# A nanobody against a bacterial TetR-type protein

The surface this nanobody covers consists of helices and an adjoining loop, where acidic and basic side chains lie among nonpolar ones. It belongs to a bacterial HTH tetR-type domain-containing protein. All structures and outcomes here are computed rather than measured, with each effect judged by comparing scores of predicted interfaces.

Target sequence: MGRKPTITRETLLDAAEAIVRAEGPQGLTIDQLAKAAGISKGGVQYSFASKDALVKALVDRWTDRFDQMLEPDRAASPAEFVRRYIAALRSSQNAMDAKMAGLMIAYIQNPENLSQTRAWYRSIFDRLSGDAPEAEAARVAFLAVEGLFLMQIIGLSEDGIPSSLLDDVERVLSRLLDRPL

Starting nanobody: DVQLVESGGGLVQPGGSLRLSCAASGRTSRISNAGWFRQAPGKAREFVVAIVGDVVFTDAVSLEGRFTISRDNAKNTVYLQINSLRPEDTAVYYCASSTRLSPARAGEPDYYSYWGQGTLVTVSS

Computed backbone of the complex, before any changes:
């Protein structure tokens, strides 16, 4: 008599993110995920047939979460878009953690695993395009925030992304918009 | 709002090729996240291929590499190259565009906010 698994796909992805955060991307295996989730290897494979499928799902999840929070079909200026992005980072630790885990995986994985992450960044830079001083300021502010993620990923920062540095980015952006060059 | 206009449809013989165009205009949006769908007579609209950023998404097994999407940012135009045309490729082809950033659901019609009116491709039998 078989017993129906009670663990959800979302619960497995949460556990996978926690493993990446605690042990780095090299610690993420189907066996380690099964152990962390308290189920068999076959139970994990029911949801994710391979590590590649698991990694893809992690990237899909974090990019989709930001897509939902940013609501990009609104007519927002580049600066308004970046302010919404910073607000999203402040308002959702789950979204920040998911992105951090996904970027850690992408940094270490081969270029084929980067395609969806690259598509997300390309879409944002297209949204921030233009020669106007506002668009320039927005691109610089966005890159500064992404620099904070990179410093965390490569081990130059151990405490996550400090809210005080996000405050600095937002204040500088506001000053540039008040005094366009 | 983005306005999408497809062109390039017509009557072709089996084995032929056709290049469909989708020109976008509107306020400030570039056509960067776009897809092609098709609807054969009496059938549901089906996904053909999409481009999100610089990455292509397709149900490639069913199409066997005969459908190629490309984008020309300078002309704000997306193309669908259809090669080795078969009678079952006869359909109205629709261009669609999305303002969403994530590629995760690019094969789903609800992902797209803007749709063209369609261009008819007829492959003679």
């Amino acid at each position: 008599m078989g017993r129906k698994p009670t663990i959800t796909r979302e619960t497995l992805l949460d556990a996978a993110e926690a493993i990446v955060r605690a042990e780095g991307p090299q610690g993420l295996t189907i066996d380690q995920l099964a152990k962390a989730a308290g189920i068999s290897k076959g139970g994990v494979q029911y949801s994710f047939a391979s590590k590649d499928a698991l990694v893809k799902a992690l990237v899909d999840r974090w990019t989709d979460r930001f897509d939902q929070m940013l609501e990009p079909d609104r007519a927002a200026s580049p600066a308004e878009f970046v302010r919404r992005y910073i607000a999203a980072l402040r308002s959702s630790q789950n979204a920040m953690d998911a992105k951090m885990a996904g970027l850690m995986i992408a940094y270490i994985q081969n270029p084929e695993n980067l395609s969806q992450t690259r598509a997300w960044y390309r879409s944002i830079f297209d949204r921030l395009s233009g020669d106007a001083p506002e668009a320039e300021a927005a691109r610089v502010a966005f890159l500064a925030v992404e620099g904070l993620f990179l410093m965390q990923i490569i081990g130059l920062s151990e405490d996550g992304i400090p809210s005080s540095l996000l405050d600095d980015v937002e204040r500088v952006l506001s000053r540039l918009l008040d005094r366009p060059l | 709002d983005v306005q999408l206009v497809e062109s390039g449809g017509g009557l072709v013989q089996p084995g032929g090729s056709l290049r469909l165009s989708c020109a976008a205009s509107g306020r400030t949006s570039r056509i960067s996240n776009a897809g092609w769908f098709r609807q054969a007579p009496g059938k549901a609209r089906e996904f053909v291929v999409a481009i999100v950023g610089d990455v292509v998404f397709t149900d490639a097994v069913s199409l066997e590499g005969r459908f190629t999407i490309s984008r020309d940012n300078a002309k704000n135009t997306v193309y669908l190259q259809i090669n080795s045309l078969r009678p079952e490729d006869t359909a109205v082809y629709y261009c669609a565009s999305s303002t969403r950033l994530s590629p995760a659901r690019a094969g789903e019609p609800d992902y797209y906010s803007y749709w063209g009116q369609g261009t008819l491709v007829t492959v003679s039998s």

Numbering runs sequentially along each chain, without an antibody scheme. Every round makes changes to the best design so far, within the binder's recognition loops, CDR1 to CDR3. Residues belong to the binder unless assigned to the target.

## Round 1: p.Arg30Lys and p.Ala104Pro

Arg30 in CDR1 grazes target Asp126 and Ser129, while Ala104 in CDR3 rests against target Asp60. The variant is far inferior by the score and has no reliable predicted placement. Since lysine preserves the charge, proline's backbone constraint is a plausible cause, though neither change is tested alone.

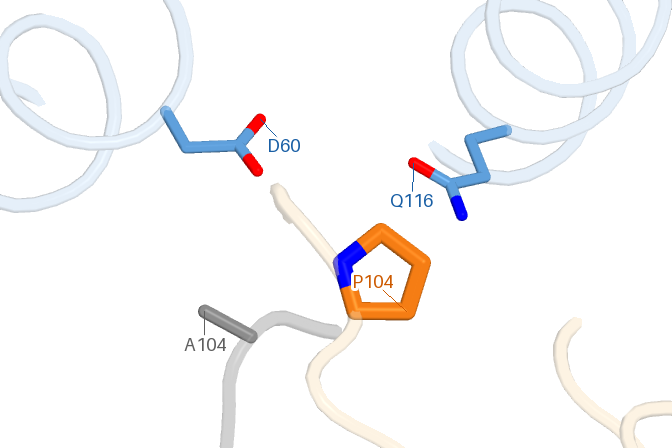
The p.Ala104Pro change near target Asp60 and Gln116, with the old side chain gray, the new one orange and target residues blue. Dashes in these pictures mark polar contacts in a single prediction; some don't hold up in repeat predictions, and the text doesn't count them.

## Round 2: p.Asp54Tyr, p.Val55Leu, p.Arg100Tyr and p.Leu101Glu

In CDR2, Asp54 forms a salt bridge with target Arg122, and Val55 meets target Ser115 and Ala119. In CDR3, Arg100 touches target Asp67, while Leu101 makes a backbone hydrogen bond to that aspartate and nestles among target Pro72, Phe81, Ser123 and Ile124. By the score, this combination is far inferior. Its contacts are uncertain, but losing an ion pair and putting charge into a largely nonpolar patch could both be costly.

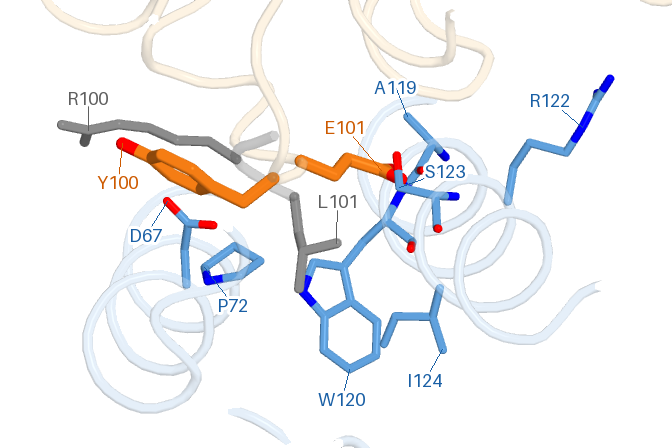
Changes p.Leu101Glu and p.Arg100Tyr, overlaid on the earlier pose, near target Asp67, Pro72 and Ile124.

## Round 3: p.Thr99Lys, p.Leu101Glu, p.Ser102Tyr and p.Ala104Glu

Around Leu101 and its nonpolar patch, Thr99 touches target Asp73, Ser102 hydrogen-bonds to target Thr63, and Ala104 meets target Asp60. The result is far inferior, with no dependable docking geometry. The added glutamates may be repelled by the target's aspartates.

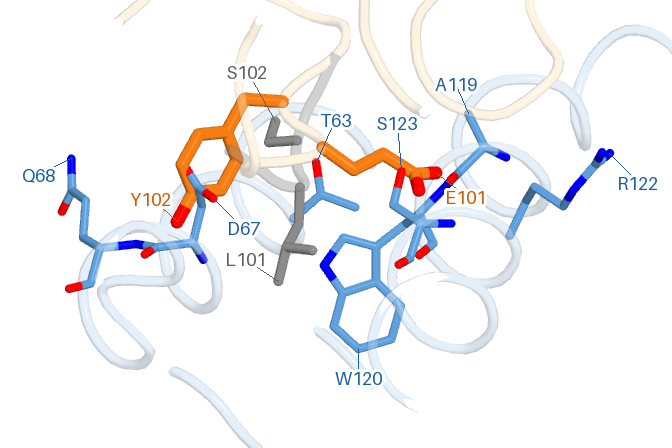
Changes p.Leu101Glu and p.Ser102Tyr, overlaid on the earlier pose, near target Thr63, Asp67 and Trp120.

## Round 4: p.Asp54Gly, p.Arg100Leu, p.Ser102Asp and p.Ala104Gly

Asp54 pairs with target Arg122, while Arg100, Ser102 and Ala104 line the target helix bearing Asp60 and Asp67. This variant also proves far inferior, and its position is unresolved. A more negative CDR3 probably suits that acidic helix poorly, and the glycines may loosen both loops.

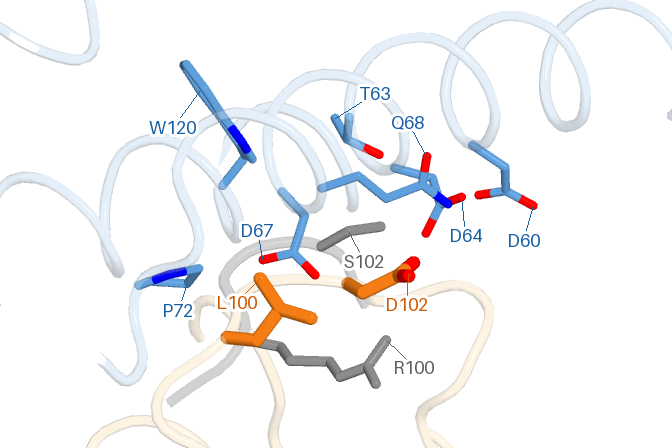
Changes p.Ser102Asp and p.Arg100Leu, overlaid on the earlier pose, near target Thr63, Asp64 and Asp67.

## Round 5: p.Gly53Tyr, p.Val55Thr, p.Phe57Gln and p.Arg105Lys

In CDR2, Gly53 skims target Ala119, Arg122 and Ser123, Val55 meets target Ser115 and Ala119, and Phe57 leans on target Gln116. Arg105 in CDR3 forms a salt bridge with target Asp64. The score marks the variant as far inferior. No trustworthy arrangement emerges, perhaps because tyrosine crowds the helix while threonine and glutamine reduce nonpolar contact.

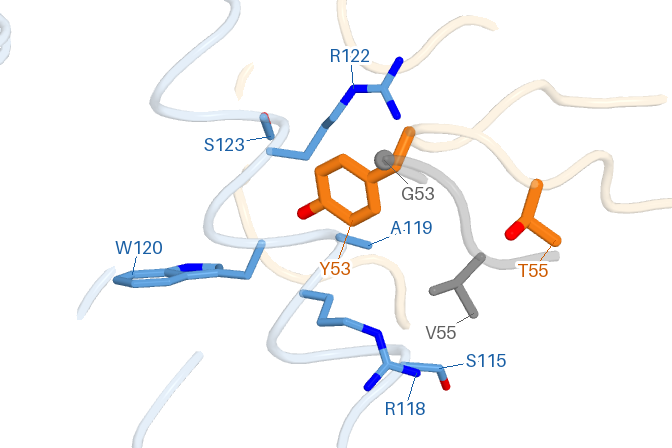
Changes p.Gly53Tyr and p.Val55Thr near target Ser115, Ala119 and Arg122.

## Round 6: p.Gly53Ser and p.Asp54Glu

Gly53 lies close to target Arg122, the salt-bridge partner of Asp54. The changed pair is inferior by the score, and its contacts cannot be assigned. Charge is conserved, so side-chain size or backbone shape may matter here.

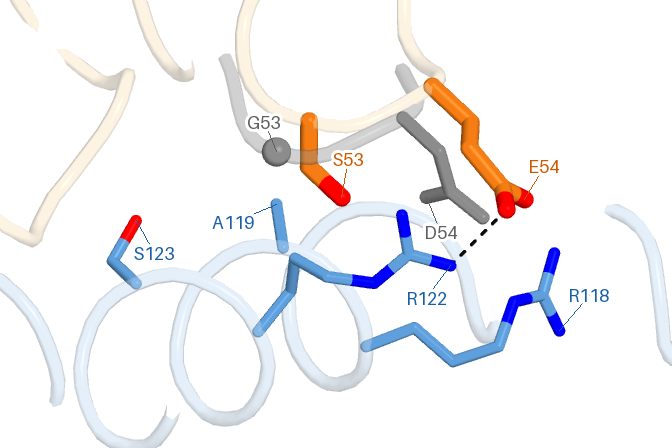
Changes p.Gly53Ser and p.Asp54Glu near target Ala119, Arg122 and Ser123.

## Round 7: p.Phe57Val and p.Ser102Leu

Phe57 covers target Gln116, and Ser102 sits against target Thr63 and Asp67. Replacing both gives a far inferior design of uncertain orientation. Valine may lack the ring's reach, and leucine cannot supply a hydroxyl for hydrogen bonding.

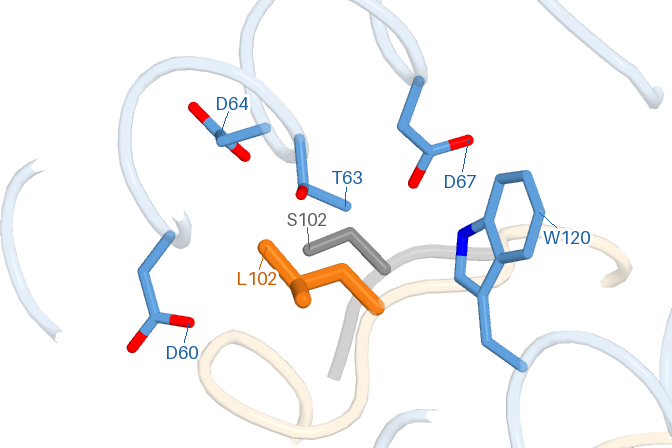
The p.Ser102Leu change near target Thr63, Asp67 and Trp120.

## Round 8: p.Ser32Asn and p.Val55Met

Ser32 in CDR1 touches target Asp126, and Val55 lies against target Ser115 and Ala119. The variant is inferior, so the starting sequence remains the best design so far. The model offers no firm placement, and either longer side chain might fit less neatly.

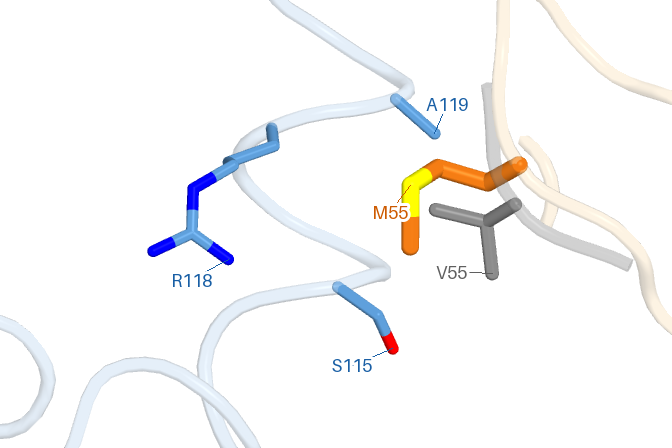
The p.Val55Met change near target Ser115, Arg118 and Ala119.

## Round 9: p.Arg30Leu, p.Val55Ile, p.Thr99Phe and p.Ala104His

Arg30 brushes target Asp126 and Ser129, Val55 meets target Ser115 and Ala119, Thr99 touches target Asp73, and Ala104 touches target Asp60. This design is superior by the score, and all four changes carry forward.

Phe99 now lies against target Pro72 and Arg127, while His104 contacts target Asp60 and hydrogen-bonds to target Asp64. Ile55 stays on target Ala119, and Leu30 has no steady partner. Arg27 and Ser29 gain hydrogen bonds to the target backbone, although Ser102 loses its bond to target Thr63 and Arg105 its salt bridge. Broader aromatic packing and a hydrogen-bond donor facing the acidic helix may outweigh these losses, but no single change can be credited.

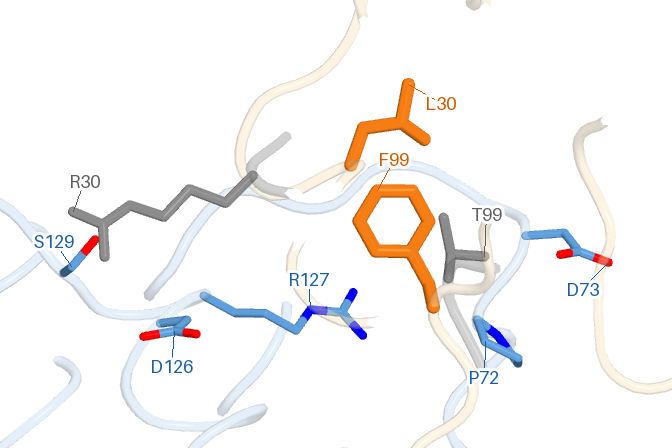
Changes p.Thr99Phe and p.Arg30Leu near target Pro72, Asp73, Asp126 and Arg127.

## Round 10: p.Leu101Met and p.His104Ser

Leu101 now sits among target Asp67, Phe81, Trp120, Ser123 and Ile124, and His104 spans target Asp60 and Asp64. Against the best design so far, the variant is far inferior and cannot be placed reliably. Serine may fall short of the aspartates, and methionine lacks leucine's branched shape.

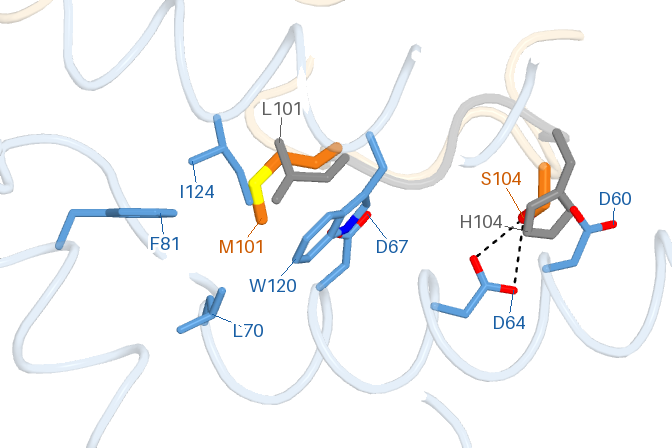
Changes p.Leu101Met and p.His104Ser near target Asp60, Asp64, Phe81 and Trp120.

## Round 11: p.Leu101Phe

Only Leu101 changes, at its seat beside target Phe81, Trp120 and Ile124. Phenylalanine is far inferior by the score and leaves the docking uncertain. Hydrophobicity alone appears insufficient, and the rigid ring probably fits this space poorly.

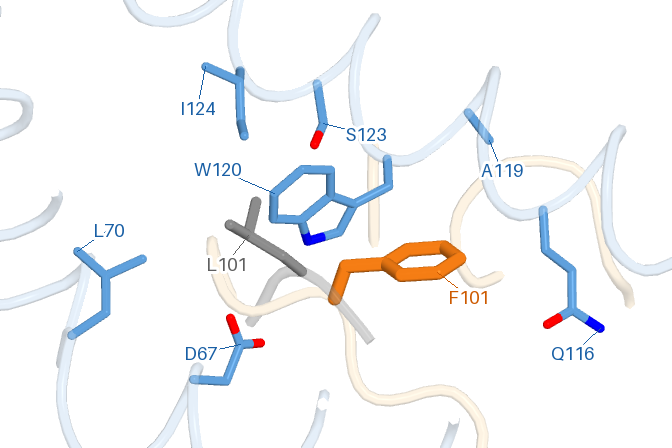
The p.Leu101Phe change near target Leu70, Trp120 and Ile124.

## Round 12: p.Ser32Lys and p.Leu101Phe

Ser32 now hydrogen-bonds to target Asp126, while Leu101 occupies the same patch. The pair of changes is far inferior, again without a settled geometry. Lysine could in principle pair with the aspartate, but it does not rescue the phenylalanine.

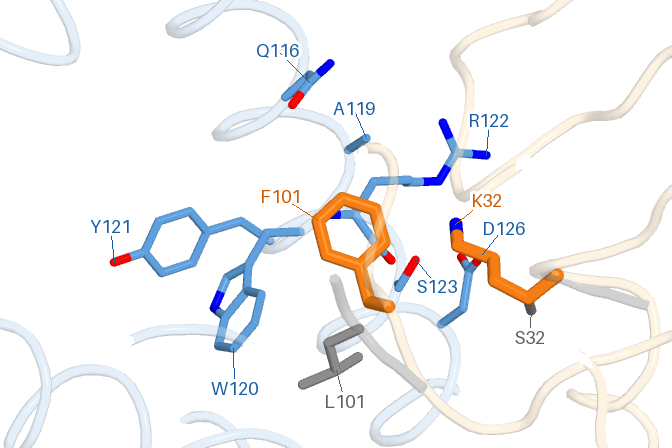
Changes p.Leu101Phe and p.Ser32Lys, overlaid on the earlier pose, near target Trp120, Ser123 and Asp126.

## Round 13: p.Gly53Leu and p.Phe99Tyr

Gly53 lightly contacts target Arg122 and Ser123, and Phe99 rests on target Pro72 and Arg127. A far inferior score follows, and the new interface is undefined. Leucine may crowd CDR2, or tyrosine's hydroxyl may be poorly accommodated.

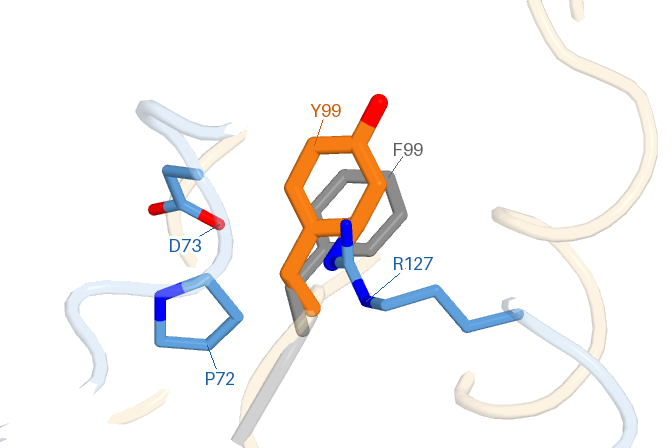
The p.Phe99Tyr change near target Pro72, Asp73 and Arg127.

## Round 14: p.Phe57Leu and p.His104Gln

Phe57 leans on target Gln116, and His104 hydrogen-bonds to target Asp64. Their replacement is far inferior by the score and yields no credible complex. Both changes roughly preserve polarity but remove a ring, suggesting that shape matters at one or both positions.

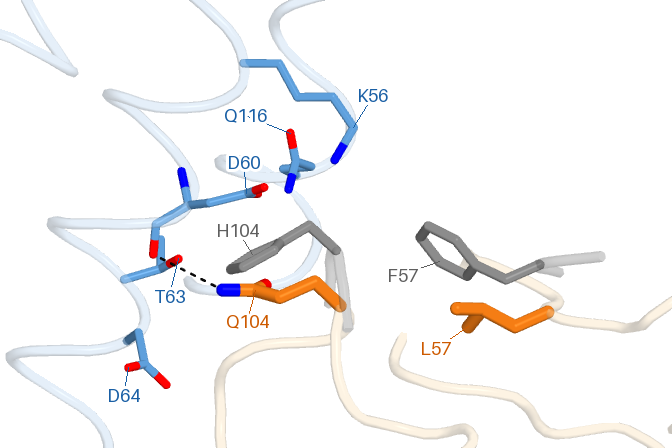
Changes p.His104Gln and p.Phe57Leu near target Asp60, Asp64 and Gln116.

## Round 15: p.Gly53Ala and p.Phe99Arg

Gly53 borders target Arg122 and Ser123, while Phe99 covers target Pro72 and Arg127. This variant comes out far inferior, its placement doubtful. The new arginine may repel target Arg127, and even a methyl group might disturb the loop at Gly53.

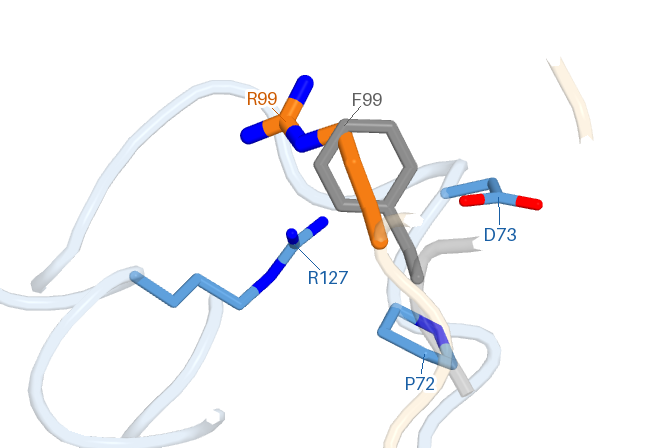
The p.Phe99Arg change near target Pro72, Asp73 and Arg127.

## Round 16: p.Ala106Val and p.Ser113Asp

In CDR3, Ala106 has no persistent target contact, and Ser113 hydrogen-bonds to target Asp73. By the score the variant is superior, and both changes are kept.

Neither new residue steadily touches the target. Val52 and Phe57 gain contact with target Ala119, while Ser29 and Ser32 lose hydrogen bonds to target Asp126, and Asp54 loses packing against target Arg122. The loops may settle differently, but the contacts give no clear explanation.

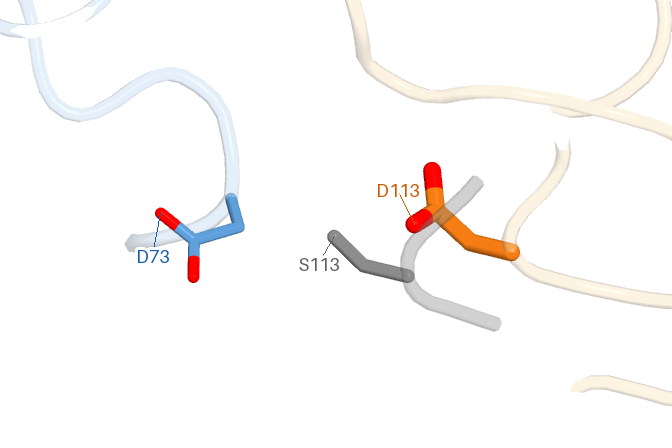
The p.Ser113Asp change near target Asp73.

## Round 17: p.Ala34Thr

Ala34 in CDR1 makes no lasting contact with the target. Threonine is superior by the score and joins the best design so far. It has no target partner either, but Ser32 regains its hydrogen bond to target Asp126, suggesting an indirect effect on loop shape.

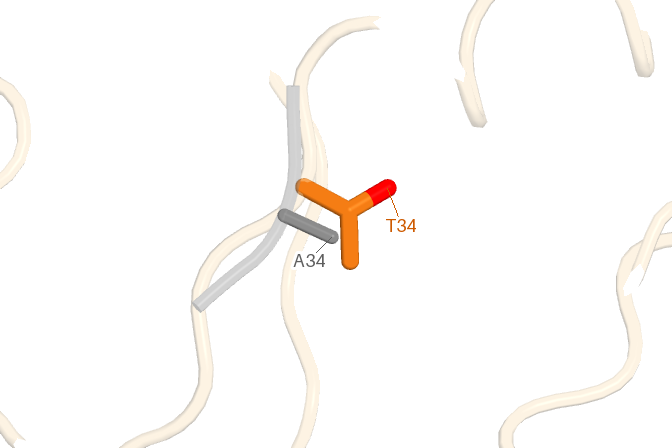
The p.Ala34Thr change, with no target residue close enough to draw.

## Round 18: p.Ser29Ala and p.Asn33Ala

By this stage, neither Ser29 nor Asn33 in CDR1 consistently touches the target. The double alanine variant is superior by the score and is retained. Neither alanine gains a steady contact, and Ser32 again loses its hydrogen bond, so the contacts do not explain the gain.

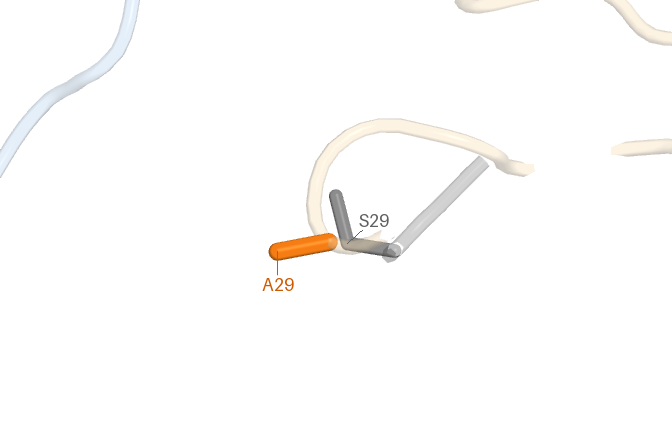
The p.Ser29Ala change, with the earlier binder overlaid on the new pose and no target residue close enough to draw.

## What this target wants from a binder

The design from round 18 is the overall best, far superior to the start by the score, with a confidently predicted interface. It carries p.Ser29Ala, p.Arg30Leu, p.Asn33Ala, p.Ala34Thr, p.Val55Ile, p.Thr99Phe, p.Ala104His, p.Ala106Val and p.Ser113Asp.

Final sequence: DVQLVESGGGLVQPGGSLRLSCAASGRTALISATGWFRQAPGKAREFVVAIVGDIVFTDAVSLEGRFTISRDNAKNTVYLQINSLRPEDTAVYYCASSFRLSPHRVGEPDYYDYWGQGTLVTVSS

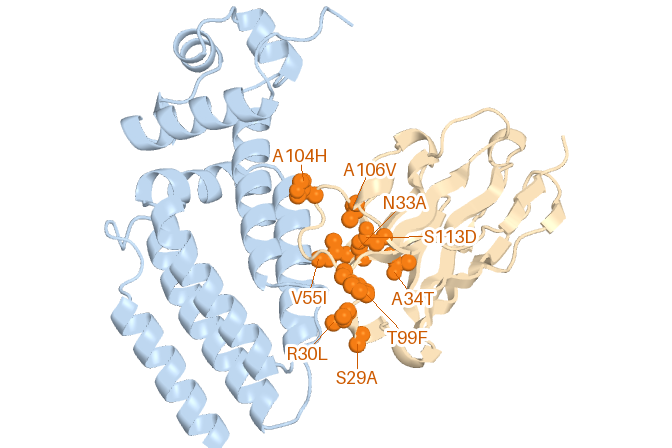
The final complex, with the target pale blue, the binder pale orange and side chains that differ from the start as orange spheres.

The predictions favor a CDR3 that combines fitted nonpolar groups with hydrogen bonds to the acidic helix. Leu101 ends up against target Asp67, Leu70 and Pro72, and Pro103 against target Gln116, Ala119 and Trp120. Ser102 makes a backbone hydrogen bond to target Asp67, and His104 bonds to target Asp60 and Asp64. Phe99 rests on target Asp73, with a backbone hydrogen bond to target Arg127.

In CDR2, they favor glycine at position 53, Asp54 paired with target Arg122, and nonpolar Val52, Ile55 and Phe57 around target Ala119. In CDR1, Arg27 bonds to the backbone of target Asp73, and Leu30 meets target Ala75 and Arg127. Residues outside the contact surface can also help, as Thr34 shows.

The clearest thing to avoid is phenylalanine at binder position 101. Evidence from combined changes also weighs, less firmly, against acidic residues at positions 101, 102 and 104, side chains at 53, and loss of the rings at 57 and 104. For predicted binding, this surface appears to ask for matching shape as well as matching polarity.